The target is a C-type lectin domain-containing protein from oysters (Ostreidae).

Target sequence: MKHTNIFVFLLFSLSTTKAYSVRRQDPGTPHGGVQCPHLFYRGQNTCYRVVRIQATWPEALAYCEAYRAELAIIQSAEEQKFLENYIKTEAASLSSHTFWLGASDVMTEGDWRWAVTLDQVTYQNWAQGAPNNGHNLAHCLHISGGSGFLWKDGNCENKHYFVCETLL

Starting nanobody, numbered sequentially along the chain: QVQLQESGGGLVQPGGSLRLSCIASGRTFSIYTMGWFRQVPGKERTFVSGIQWRLGRTYYVNSVKGRFTISRDRAKNTVYLQMNSLKPEDTAVYYCAALDLADVKYYWGQGTQVTVSS

Every structure here is computed, and every effect comes from comparing predicted interfaces rather than from measurement.

## R57->F

The starting nanobody is the first template, the design against which mutants are compared. R57->F replaces a CDR2 arginine that forms a salt bridge with target E70 and a hydrogen bond with T166. The mutant is predicted to bind worse. F57 lies against target R24 instead, and the nanobody moves, gaining hydrogen bonds from its Q52 to target E65 and its Y59 to target E70. These apparently cannot make up for the lost charge pair.

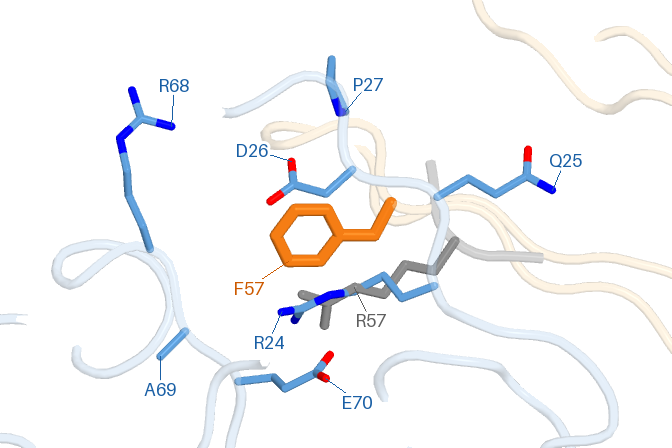
R57->F near target R24, R68 and E70, with the old side chain gray, the new one orange and target residues blue. Dashes in these pictures mark polar contacts in a single prediction; the text follows the consensus of the predictions, so the two can differ.

## T58->W and Y106->W

T58->W changes a CDR2 residue that only grazes target F12, while Y106->W changes a CDR3 residue resting on target V106, M107 and L118. The pair makes a better predicted binder and becomes the template. W58 finds no consistent partner, and W106 keeps the tyrosine's contacts. As the nanobody resettles, its T33 loses a hydrogen bond to the target A115 backbone. The larger ring at 106 may cover the hydrophobic patch more fully, but this mutant cannot apportion the credit.

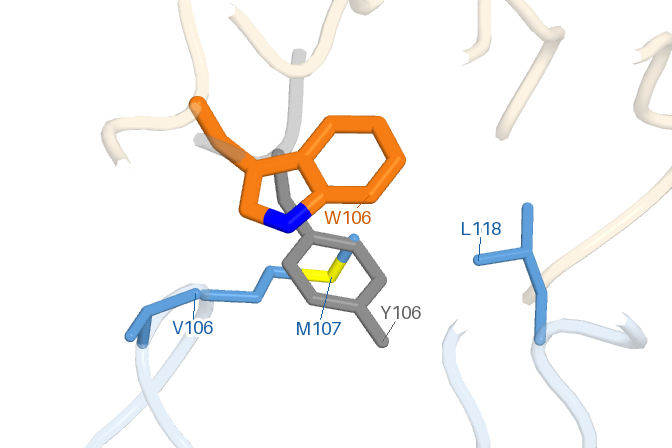
Y106->W with target V106, M107 and L118.

## Y59->L

Y59->L removes a CDR2 ring that lies against target V116 and T117. Predicted binding is far worse. In the altered arrangement, L59 touches target T117 and D119 but misses V116, and the return of the nanobody's T33 hydrogen bond does not compensate. Leucine probably lacks the reach and flat face that suit this site.

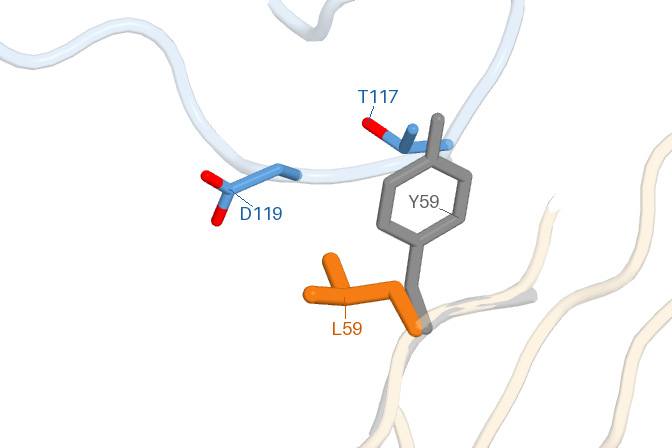
Y59->L with target T117 and D119, the template overlaid on the mutant's pose.

## L55->D

In CDR2, L55 rests against target E65 and R68. With L55->D, the nanobody is a much poorer predicted binder and cannot be placed reliably. Charged residues have nonpolar stems, which leucine may be covering here. Aspartate would lose that contact and bring a negative charge close to E65.

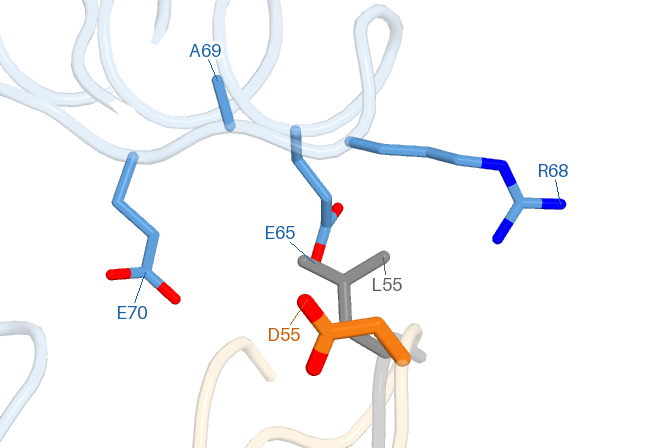
L55->D on the template's pose, near target E65, R68 and E70.

## R57->T

R57->T removes the template's salt bridge to target E70 and its hydrogen bond to the target R68 backbone. The mutant is predicted to bind far worse, and its position on the target is uncertain. Threonine is short and neutral, so it presumably replaces neither interaction.

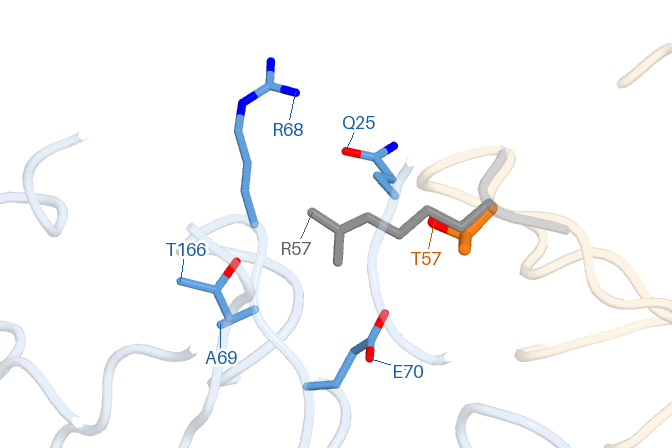
R57->T on the template's pose, near target R68, E70 and T166.

## L55->N

L55->N sets a neutral amide where leucine meets target E65 and R68. The result is a far poorer predicted binder. N55 hydrogen-bonds to target E70, but leucine's contacts disappear and the nanobody's Y32 loses touch with E65. Aspartate's charge was therefore probably not the whole problem: nonpolar contact seems to count for more here than a new hydrogen bond.

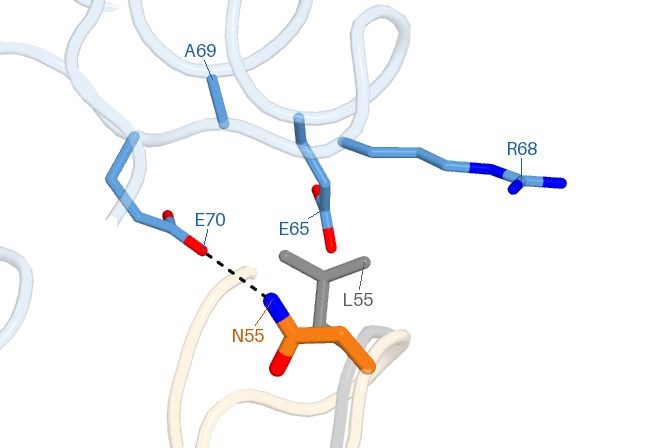
L55->N with target E65, R68 and E70.

## T33->Y

T33->Y enlarges a CDR1 residue that only brushes target A115 and L118. This mutant is predicted to bind better and is adopted as the template. Y33 lies against target V116 and L118 and hydrogen-bonds to the V116 backbone. The nanobody adjusts, bringing its Y32 and Q52 against V116 too. Tyrosine likely fills space that threonine left open, while also satisfying a polar backbone group.

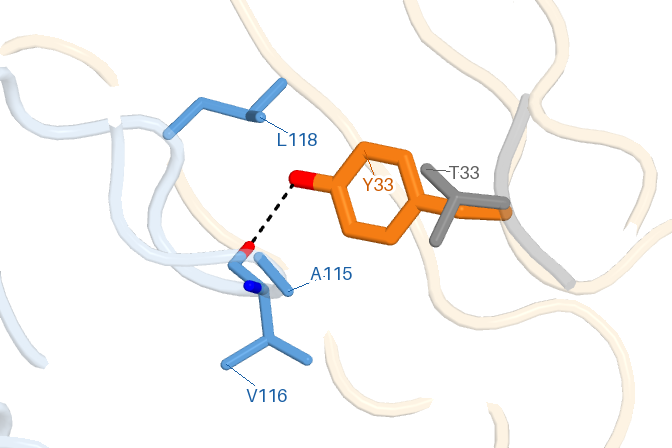
T33->Y with target A115, V116 and L118.

## W106->Y

W106->Y restores the original residue where tryptophan covers target V106, M107 and L118. The reversion is predicted to bind worse. The nanobody shifts, and Y106 keeps V106 and M107 but no longer reaches L118. With position 106 changed alone, the result supports the larger ring's value in this template, although it says nothing about the nanobody's W58.

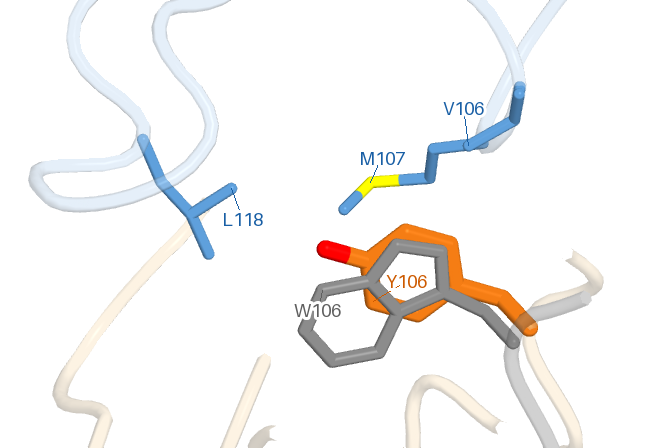
W106->Y with target V106, M107 and L118.

## Y32->V

Y32->V shortens a CDR1 side chain that contacts target L61, E65 and V116. Predicted binding becomes much worse, and no dependable arrangement emerges. Valine is probably too small to span the gap between the target's helix and its V116 loop.

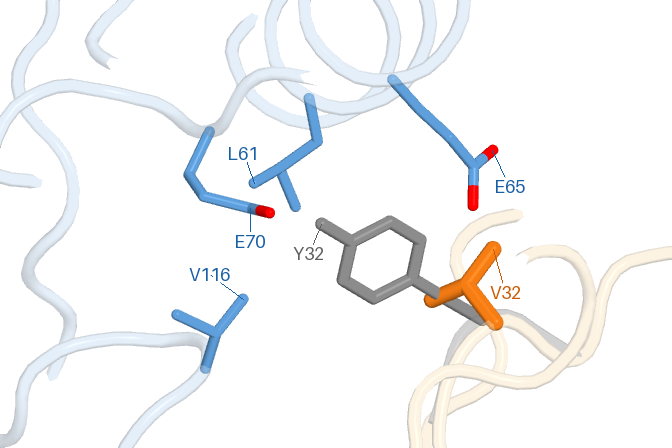
Y32->V on the template's pose, near target L61, E65 and V116.

## L55->K

L55->K offers a positive charge where leucine touches target E65 and R68. This is a far poorer predicted binder, with no well-defined placement. Lysine could pair with E65 in principle, but it would also approach the positive R68. Since negative and neutral polar groups also fare badly, the loss of a compact hydrophobic side chain is the likelier cause.

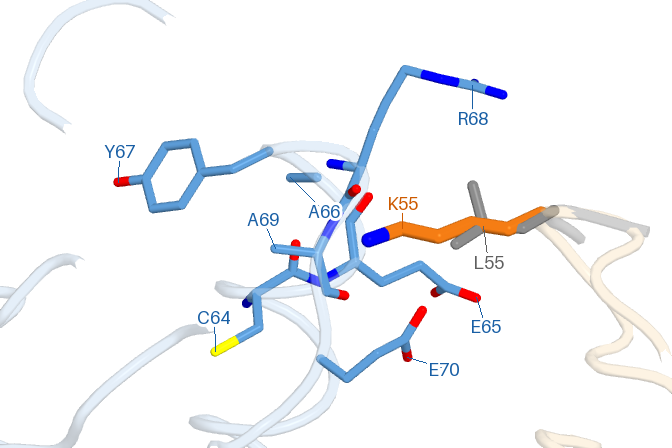
L55->K on the template's pose, near target E65, R68 and E70.

## Y32->M and L101->G

Y32->M replaces the ring touching target L61, E65 and V116, and L101->G strips away a CDR3 side chain touching target P58 and L61. Together they are predicted to bind far worse, leaving the docking unresolved. Both plausibly weaken the hold on the target's helix, and glycine may loosen CDR3, but their shares cannot be separated.

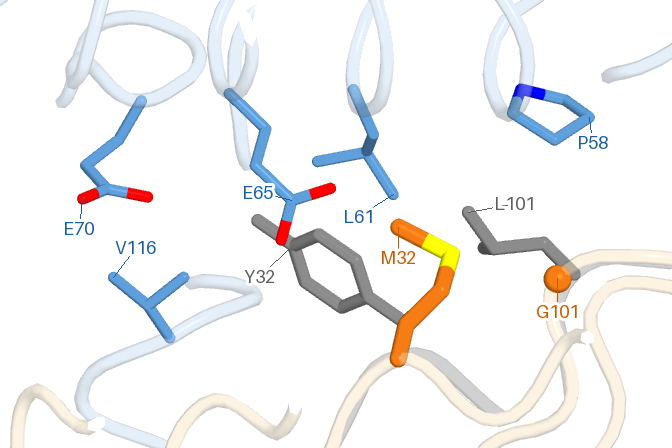
Y32->M and L101->G on the template's pose, near target P58, L61, E65 and V116.

## Y33->L and L55->H

Y33->L replaces the tyrosine that touches target L118 and hydrogen-bonds to the V116 backbone. L55->H puts a polar ring at the contact with target E65 and R68. The double mutant is a much poorer predicted binder and has no trustworthy pose. Leucine's side chain cannot make the hydrogen bond, and other polar residues fare badly at 55, so either mutation could be responsible.

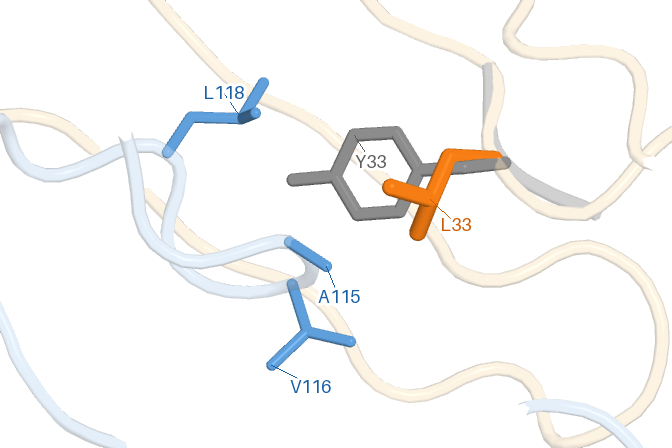
Y33->L on the template's pose, near target A115, V116 and L118.

## L55->F and W58->L

L55->F enlarges the residue against target E65 and R68, while W58->L shrinks one with no consistent target contact. The combination is predicted to bind far worse, and its orientation is unclear. Phenylalanine may be too bulky for the site, though an indirect role for W58, such as shaping CDR2, cannot be excluded.

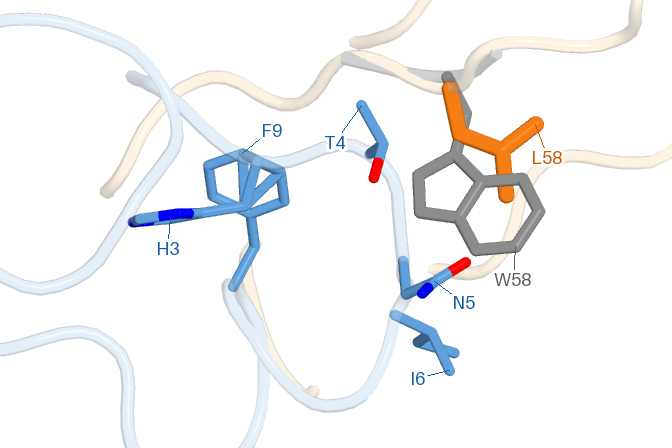
W58->L on the template's pose, near target H3, I6 and F9.

## Y32->F and R57->H

Y32->F removes the hydroxyl from the ring against target L61, E65 and V116. R57->H replaces the arginine bonded to target E70 and the R68 backbone. Predicted binding is again far worse, without a reliable model of the complex. Histidine is shorter than arginine and mostly uncharged, so the loss fits the other mutations at 57, but F32 may contribute as well.

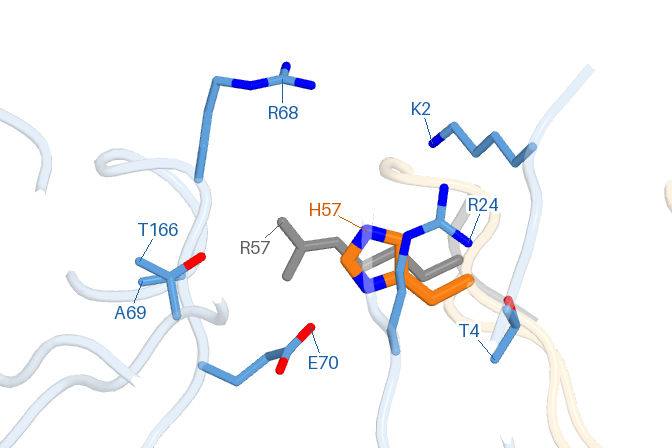
R57->H near target R68, E70 and T166.

## Q52->M

Q52->M exchanges a polar CDR2 residue touching target V116 for a nonpolar one of similar length. The mutant is a better predicted binder and takes over as the template. M52 keeps the V116 contact as the nanobody repositions. Methionine is probably a more suitable neighbor for valine, since it leaves no amide to be shielded from water.

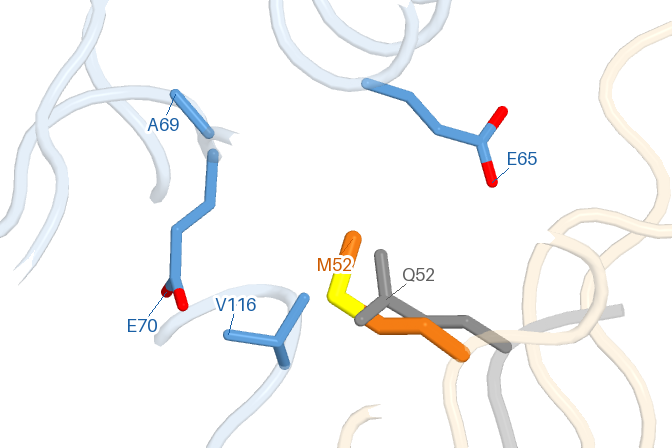
Q52->M with target V116, E65 and E70.

## L55->I

L55->I moves the branch point of the side chain resting on target E65 and R68. Predicted binding is about the same, and the template keeps leucine. I55 retains both contacts despite some movement of the nanobody. Alone among the replacements tried here, it preserves both leucine's size and its aliphatic character, which likely explains the tolerance.

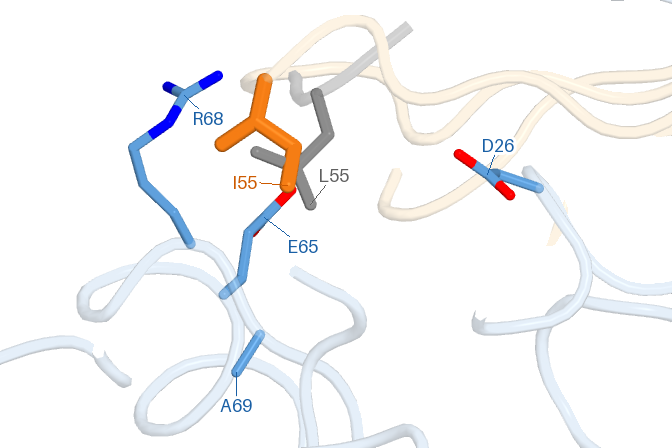
L55->I with target E65 and R68.

## L99->M and L101->F

Both mutations lie in CDR3: L99->M changes a residue that only skims target L61, and L101->F changes one set against target P58 and L61. The mutant is predicted to bind far worse, and where it sits is uncertain. The ring may crowd the target's helix, or methionine may disturb the nanobody's loop; neither is tested alone.

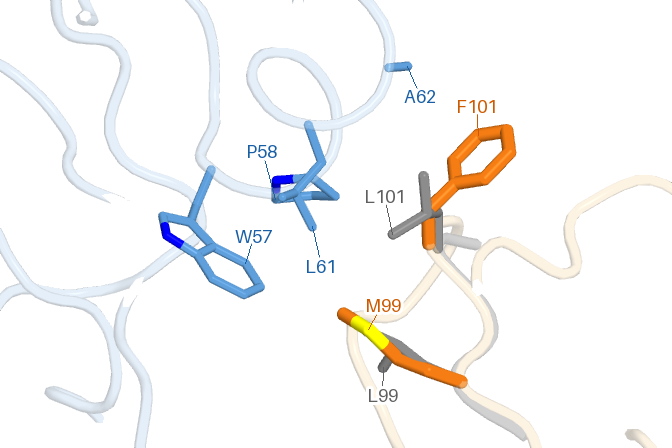
L99->M and L101->F on the template's pose, near target W57, P58 and L61.

## The resulting design

The best design carries T33->Y, Q52->M, T58->W and Y106->W. It is predicted to bind far better than the starting nanobody, through a confidently modelled interface.

Final sequence: QVQLQESGGGLVQPGGSLRLSCIASGRTFSIYYMGWFRQVPGKERTFVSGIMWRLGRWYYVNSVKGRFTISRDRAKNTVYLQMNSLKPEDTAVYYCAALDLADVKWYWGQGTQVTVSS

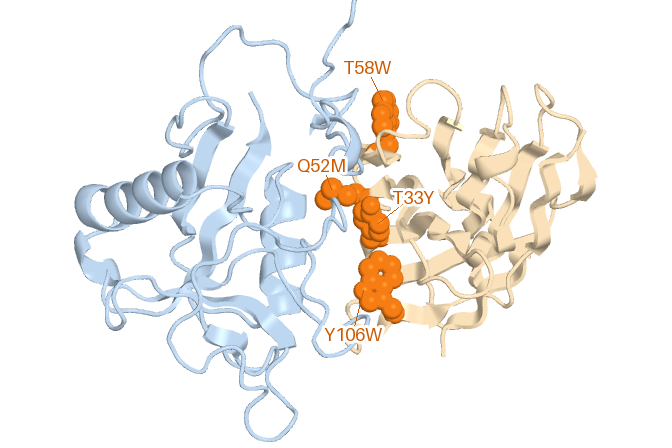
The final complex, with the target pale blue, the nanobody pale orange and the mutated side chains as orange spheres.

## What the target wants

The predictions favor broad hydrophobic coverage of target V106, M107, V116 and L118. The nanobody supplies it with tryptophan at 106, methionine at 52 and tyrosine at 33, which adds a backbone hydrogen bond. Framework F37, F47 and W108 also touch this surface but are never varied. Tyrosine is preferred to leucine at nanobody position 59, where it finally contacts target R23, V116 and T117 and hydrogen-bonds to E70. Nanobody W58 ends up against target R24, though its own contribution is unknown.

Along the target's helix and the loop after it, the predictions favor keeping tyrosine at nanobody position 32, leucine or isoleucine at 55, and arginine at 57 to pair with target E70. Leucine at 101 is the cautious choice, since it is only replaced in double mutants.

They argue against shrinking the aromatic residues at 32, 59 and 106, giving up the arginine at 57, and placing polar or charged groups at 55, even though that position faces charged target residues.